Biochemist: This integrase site mixes oily side chains with charges of both signs. How can an antibody cover the first while satisfying the second?

The integrase target: MASYRKRSNGWEYRINYYDSTGKRKPKTKGGFRTKSEAIKAAAEMELKLQDNVNVDEDITLYDYFKQWCEVYKKPTVSKITYKAYINSQRKIELFFGDKKLKSITATEYQRVLNSYAKTHAQDTVERFNVHVKTKIYKI

The starting antibody Fv: VH: EVQLVQSGAEVKKPGESLKISCKGSGYTFTDNSIGWVRQMPGKGLEWMGFINPNSGSTNYAPSFQGQVTISADKSISTAYLQWSSLKASDTAMYYCARVPQGYPQIGISSWGQGTLVTVSS VL: DIQMTQSPSSLSASVGDRVTITCRASQSVRFSLAWYQQKPGKAPKLLIYAAGTLQSGVPSRFSGSGSGTDFTLTISSLQPEDFATYYCQQYRSTPYTFGQGTKVEIK

Structure prediction before any mutation:
Amino acid sequence: MASYRKRSNGWEYRINYYDSTGKRKPKTKGGFRTKSEAIKAAAEMELKLQDNVNVDEDITLYDYFKQWCEVYKKPTVSKITYKAYINSQRKIELFFGDKKLKSITATEYQRVLNSYAKTHAQDTVERFNVHVKTKIYKI
Amino acid sequence: EVQLVQSGAEVKKPGESLKISCKGSGYTFTDNSIGWVRQMPGKGLEWMGFINPNSGSTNYAPSFQGQVTISADKSISTAYLQWSSLKASDTAMYYCARVPQGYPQIGISSWGQGTLVTVSS
Amino acid sequence: DIQMTQSPSSLSASVGDRVTITCRASQSVRFSLAWYQQKPGKAPKLLIYAAGTLQSGVPSRFSGSGSGTDFTLTISSLQPEDFATYYCQQYRSTPYTFGQGTKVEIK
Repeated sequence: MASYRKRSNGWEYRINYYDSTGKRKPKTKGGFRTKSEAIKAAAEMELKLQDNVNVDEDITLYDYFKQWCEVYKKPTVSKITYKAYINSQRKIELFFGDKKLKSITATEYQRVLNSYAKTHAQDTVERFNVHVKTKIYKI
Repeated sequence: EVQLVQSGAEVKKPGESLKISCKGSGYTFTDNSIGWVRQMPGKGLEWMGFINPNSGSTNYAPSFQGQVTISADKSISTAYLQWSSLKASDTAMYYCARVPQGYPQIGISSWGQGTLVTVSS
Repeated sequence: DIQMTQSPSSLSASVGDRVTITCRASQSVRFSLAWYQQKPGKAPKLLIYAAGTLQSGVPSRFSGSGSGTDFTLTISSLQPEDFATYYCQQYRSTPYTFGQGTKVEIK
């Protein structure tokens, strides 16, 4: 159940939800002009949290990709094939560091691909792009 | 073509002050942090800290905090390492180190030739 | 602070040997690890960054691998010019830290 309070910059809601490990976590957003706007935004966020039980808005691209690799690829592909996913993790750190997944624009991602292509074979760049682009463009 | 040229060797006595320099060329000075690395005779490499010459912001390793001053003059593409009162234990080779800012992250991309500082009574 | 521990401290090898040097971090540095070569009386030189990316102009007999806390530098066929001291360095978090070095000597 969401709670509401007035701050110096507007109304704020707080929702508690459970992450992928079952740990209880808060979701807070403020800056709403009226309490009614905060209530509507909270209801919309509660619905999203129900549909995406393990959503983390502030996850870095690196952590999201690594977690995805460990859940969906490590148990299903050969050790040799998995090395390509490890190399993609390394390139994500090299080019994006701790950048949040939601903060990376399609333009920024394309600039990184162009830079990578200057120093590596086309199939290497395409493999990285296949691994990563769906994580970027869903946002 | 990238060069980091350091000031010449120094022979000093305990208690004296010293300021050594590192001039960068062949790259955009303000796109790079400049760090300092100490190597005591026969020993390994020790990170001392760095400066962002754009903002003037510094970061020191804990054992060097308060022991040295790192500064920069971006108008002449030069970084400095300074002691107010040298000790015999400051006898070492000192390297400046170019650390490109932003991505891709590379660590230390270029090194100066070193400045030998000898402090003896 | 993240401690970096190299192994071995020194080794003796012949020209043509495969040489392996390891580096362990006290906590994860992910892939933010560099390797440097230093010859006597000279400044260090960057060999490898991001754990496995070879710096421009460095011979292909050098390679790096690893992630997290465990890293390896490999020289596939040792050459006379490779006798030097090698350092790993993490740049994941400040203060940056070096391993204690590994001296590679001719047998």

Structural biologist: It has to match both across a largely helical patch and an adjoining loop. All structures and binding effects here are predictions and may be mistaken. Numbering is sequential along each chain.

Biochemist: What does light-chain G52->A do in CDR-L2?

Structural biologist: It gives a predicted gain. Glycine only grazes target R90, whereas alanine rests against it, so the added methyl probably fills a little space. The edit carries forward.

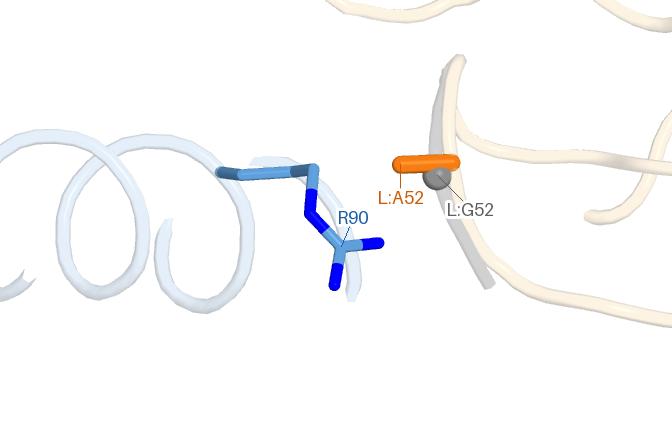
Light-chain G52->A beside target R90, with the old side chain gray, the new one orange and target residues blue. Dashes in these pictures mark polar contacts in a single prediction; the description keeps to bonds found in a majority of the models.

Biochemist: And heavy-chain P104->I, in CDR-H3?

Structural biologist: A large predicted loss against the best design so far. Proline touches target L94 and F95, but isoleucine keeps only L94. Heavy-chain Y103 also leaves target G97, and light-chain A50 loses its backbone hydrogen bond to target R90. Proline's rigid ring may hold the loop in a shape that fits. It stays.

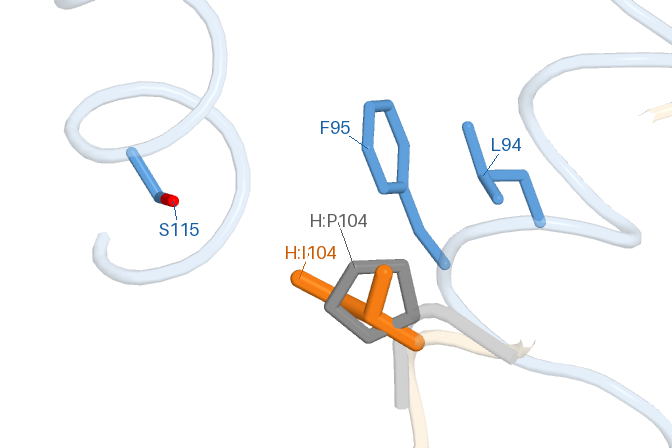
Heavy-chain P104->I with target L94 and F95.

Biochemist: What about light-chain A50->V, in CDR-L2?

Structural biologist: That brings a predicted gain and is kept. Valine retains the backbone hydrogen bond to target R90 and adds packing against R90 and L94, which likely suit its nonpolar branches. Meanwhile, light-chain F31 trades a backbone hydrogen bond to target E93 for packing against it.

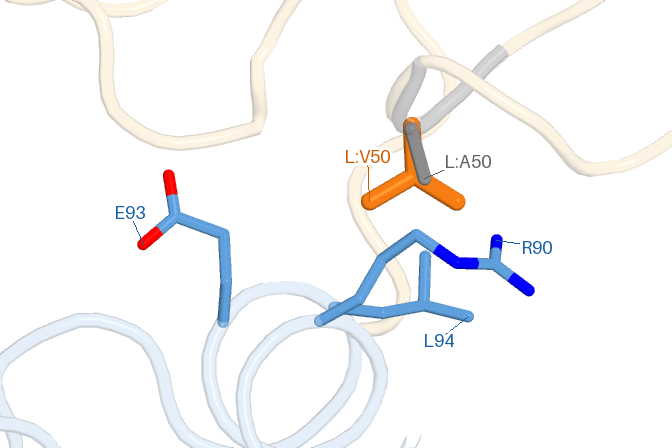
Light-chain A50->V with target R90, E93 and L94, the old binder superimposed on the new pose.

Biochemist: How does light-chain S28->A fare, in CDR-L1?

Structural biologist: The prediction is essentially unchanged. Neither residue makes lasting contact with the target, so serine remains.

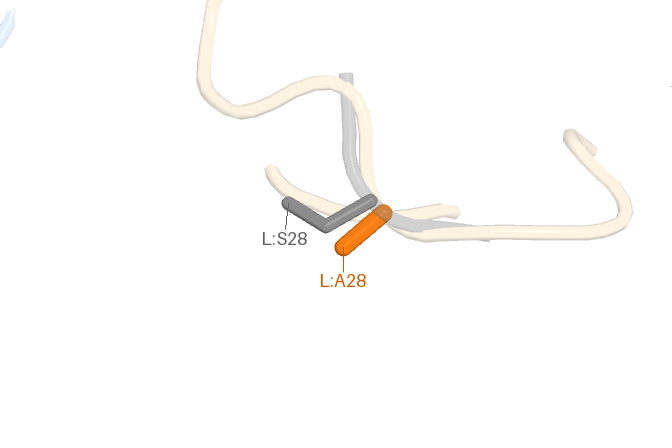
Light-chain S28->A, with no target residue near enough to draw.

Biochemist: In the same loop, what happens with light-chain F31->E?

Structural biologist: This mutant takes a large predicted loss and is dropped. Phenylalanine lies against target Y62, I86, Q89, R90 and E93. Glutamate hydrogen-bonds to Y62 and Q89 and forms a salt bridge with R90, but gives up I86.

Elsewhere, light-chain R30 gains a salt bridge to target D63, and light-chain G66 a backbone hydrogen bond to target R90. However, light-chain V50 and T53 lose their hydrogen bonds to R90, and heavy-chain Y103 leaves target K99. The new polar contacts apparently cannot replace a broad ring.

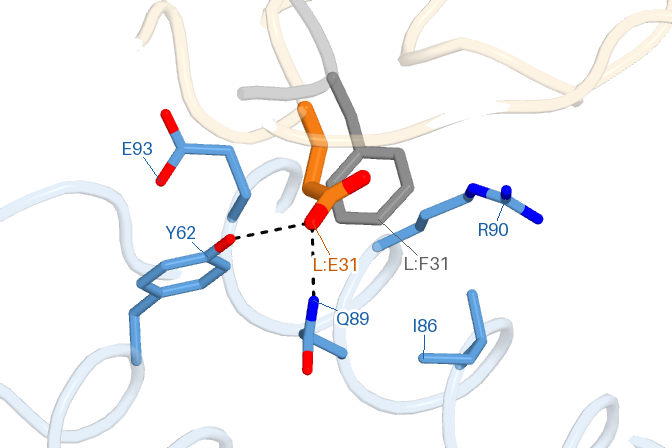
Light-chain F31->E among target Y62, I86, Q89, R90 and E93.

Biochemist: And light-chain F31->W?

Structural biologist: It comes out about level in the prediction. Tryptophan covers the same target residues except Q89 and adds a hydrogen bond to Y62. Another aromatic seems acceptable, but phenylalanine stays.

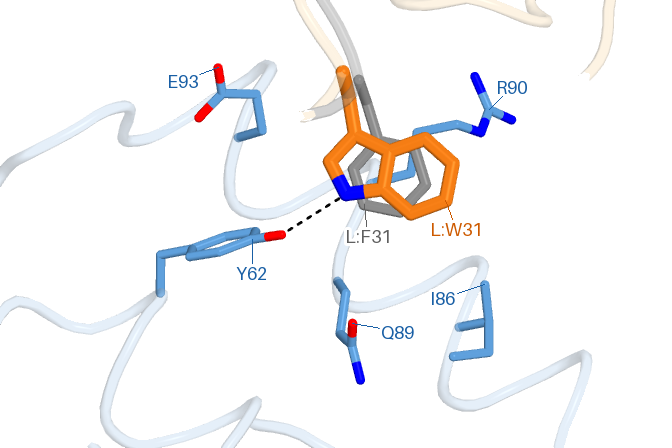
Light-chain F31->W among target Y62, I86, Q89, R90 and E93.

Biochemist: What does light-chain Y49->W do, in the framework?

Structural biologist: It causes a large predicted loss, so tyrosine is retained. Both rings sit against target L94, and the contacts do not explain the difference. The bulkier double ring may be hard to accommodate.

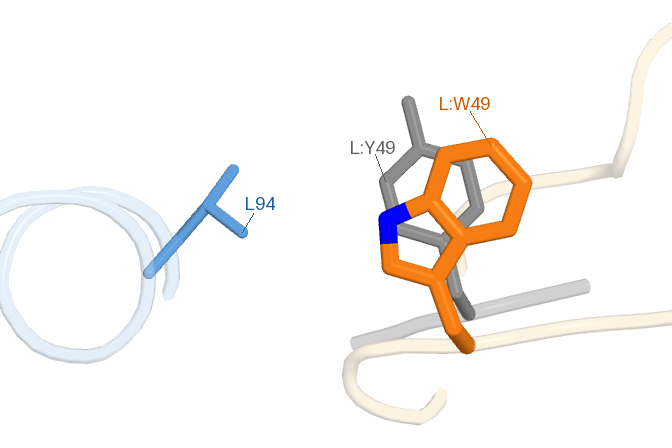
Light-chain Y49->W beside target L94.

Biochemist: How about light-chain F31->I?

Structural biologist: The predicted loss is large, and the edit is discarded. No reliable binding pose emerges, so I cannot say what replaces phenylalanine's contacts. Isoleucine is hydrophobic too, which suggests that the ring's flat shape and reach matter.

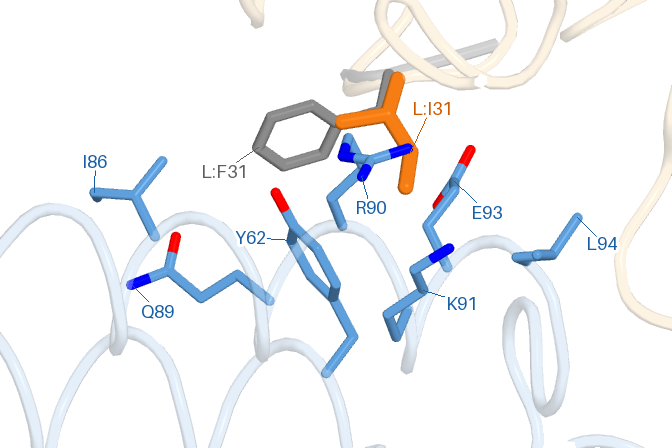
Light-chain F31->I superimposed on the earlier design's pose, near target Y62, I86, Q89, R90 and E93.

Biochemist: Back in CDR-H3, what of heavy-chain Y103->W?

Structural biologist: A large predicted loss, leaving tyrosine in place. Tyrosine contacts target F95, F96, G97 and K99, and tryptophan keeps all but K99. That difference hardly explains so big a drop, though ring size or the missing hydroxyl might contribute.

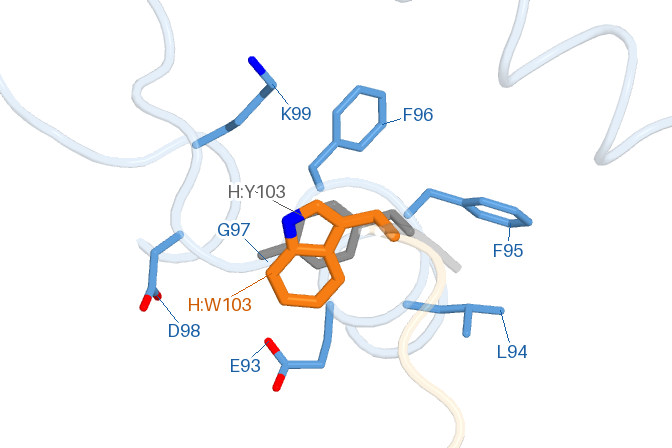
Heavy-chain Y103->W near target F95, F96, G97 and K99.

Biochemist: And light-chain V50->W?

Structural biologist: It produces a large predicted loss and is set aside. Valine nestles against target R90 and L94, while the mutant cannot be placed on the target with confidence. I suspect the space is too tight for tryptophan.

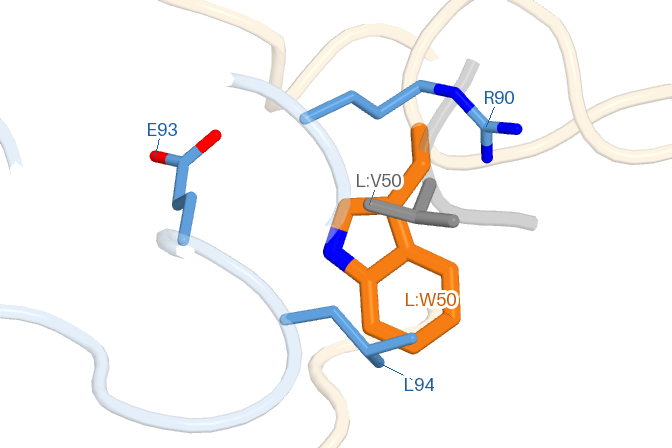
Light-chain V50->W with target R90, E93 and L94.

Biochemist: What comes of light-chain F31->Q?

Structural biologist: A large predicted loss, with no dependable pose to inspect. Glutamine is uncharged, so glutamate's result probably reflects more than charge. Every substitution here fits a need for an aromatic face, and phenylalanine remains.

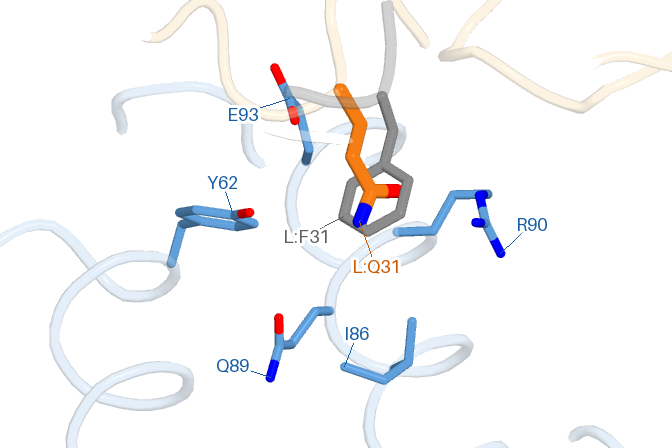
Light-chain F31->Q with target Y62, I86, Q89, R90 and E93.

Biochemist: Over in CDR-H2, what about heavy-chain N59->S?

Structural biologist: No appreciable change is predicted. Neither side chain engages the target consistently, and asparagine is kept.

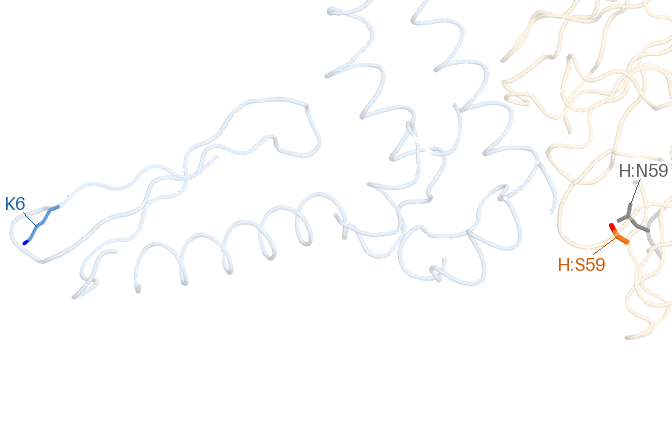
Heavy-chain N59->S with target K6.

Biochemist: And light-chain V29->S, in CDR-L1?

Structural biologist: The prediction holds roughly steady. Both residues merely brush target E93. Light-chain F31 stops packing against E93, apparently at little cost. Valine stays.

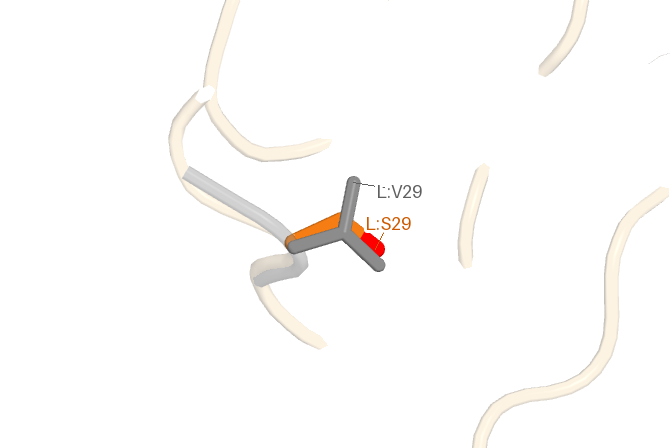
Light-chain V29->S, with no target residue close enough to show.

Biochemist: What does light-chain T53->D do in CDR-L2?

Structural biologist: It earns a predicted gain and joins the best design so far. Threonine hydrogen-bonds to target R90, whereas aspartate forms salt bridges with both R90 and K91. A negative charge plausibly suits these neighboring positive ones, and here it displaces no aromatic ring.

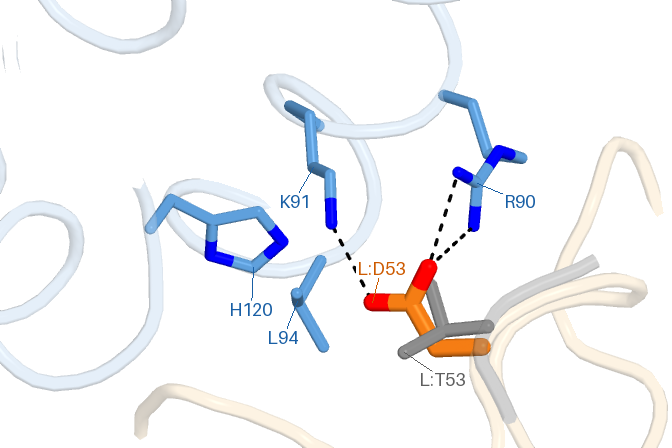
Light-chain T53->D with target R90, K91 and L94.

Biochemist: How does light-chain S32->N compare, in CDR-L1?

Structural biologist: It is about even in the prediction. Serine hydrogen-bonds to target E93, while asparagine simply rests against it. That bond appears replaceable, though serine is retained.

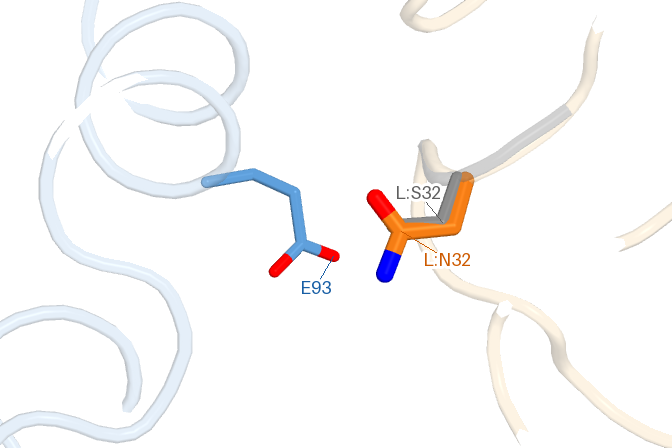
Light-chain S32->N beside target E93.

Biochemist: And light-chain Y49->F?

Structural biologist: The predicted effect is neutral, so tyrosine stays. Both rings contact target L94. Taken with the tryptophan mutant, this suggests that ring size matters and the hydroxyl adds little.

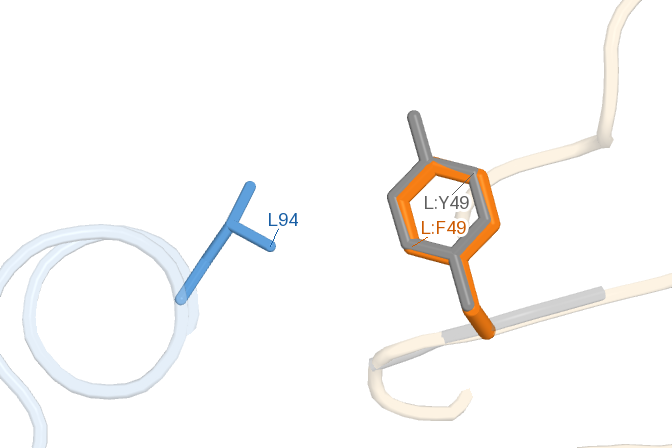
Light-chain Y49->F beside target L94.

Biochemist: What about light-chain V50->T?

Structural biologist: Little change is predicted, and valine remains. Threonine preserves the backbone hydrogen bond to target R90 and the packing against R90 and L94. The two share a compact, branched shape, which seems to count for more than being wholly nonpolar: alanine offers less contact, and tryptophan is probably too big.

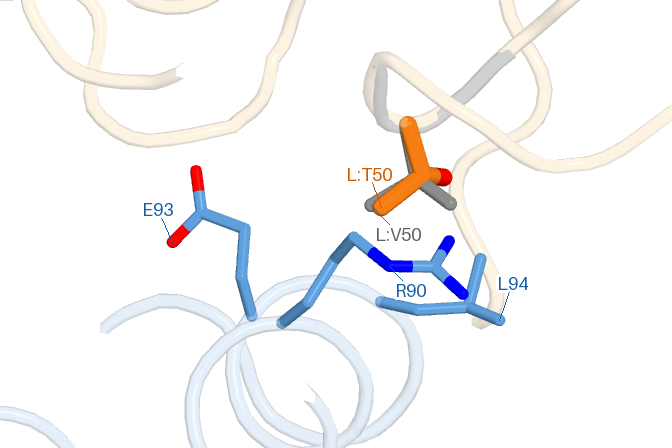
Light-chain V50->T with target R90, E93 and L94.

Biochemist: Which design is best overall?

Structural biologist: The one with light-chain G52->A + A50->V + T53->D, all in CDR-L2. It shows a large predicted gain over the start, with a confidently modelled interface.

Its sequence: VH: EVQLVQSGAEVKKPGESLKISCKGSGYTFTDNSIGWVRQMPGKGLEWMGFINPNSGSTNYAPSFQGQVTISADKSISTAYLQWSSLKASDTAMYYCARVPQGYPQIGISSWGQGTLVTVSS VL: DIQMTQSPSSLSASVGDRVTITCRASQSVRFSLAWYQQKPGKAPKLLIYVAADLQSGVPSRFSGSGSGTDFTLTISSLQPEDFATYYCQQYRSTPYTFGQGTKVEIK

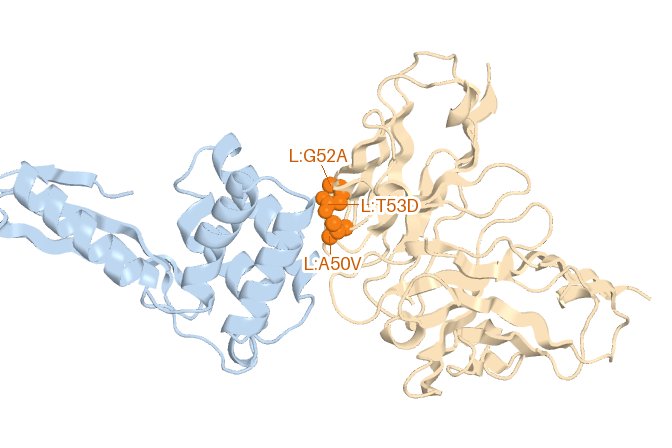
The whole final complex, with the target pale blue, the binder pale orange and side chains that differ from the start as orange spheres.

Biochemist: So what does this target want from a binder?

Structural biologist: The predictions favor close packing around target R90 and L94, with complementary charge alongside. On the light chain, that means alanine at 52, valine or threonine at 50, and aspartate at 53 facing target R90 and K91. Light-chain 31 needs an aromatic, phenylalanine or tryptophan, across target Y62, I86 and R90. Light-chain 49 suits tyrosine or phenylalanine against target L94.

On the heavy chain, they favor keeping Y103 and P104 over the stretch from target L94 to G97. Some modelled contacts are untested by edits: heavy-chain Q105 makes a backbone hydrogen bond to target L94, light-chain R30 forms salt bridges with target E93 and D98, and light-chain R92 also pairs with D98.

The edits at light-chain 28, 29 and 32 and heavy-chain 59 make little predicted difference. The predictions argue against replacing the aromatic at light-chain 31 with glutamate, glutamine or isoleucine, swapping heavy-chain P104 for isoleucine, or putting tryptophan at light-chain 49, light-chain 50 or heavy-chain 103.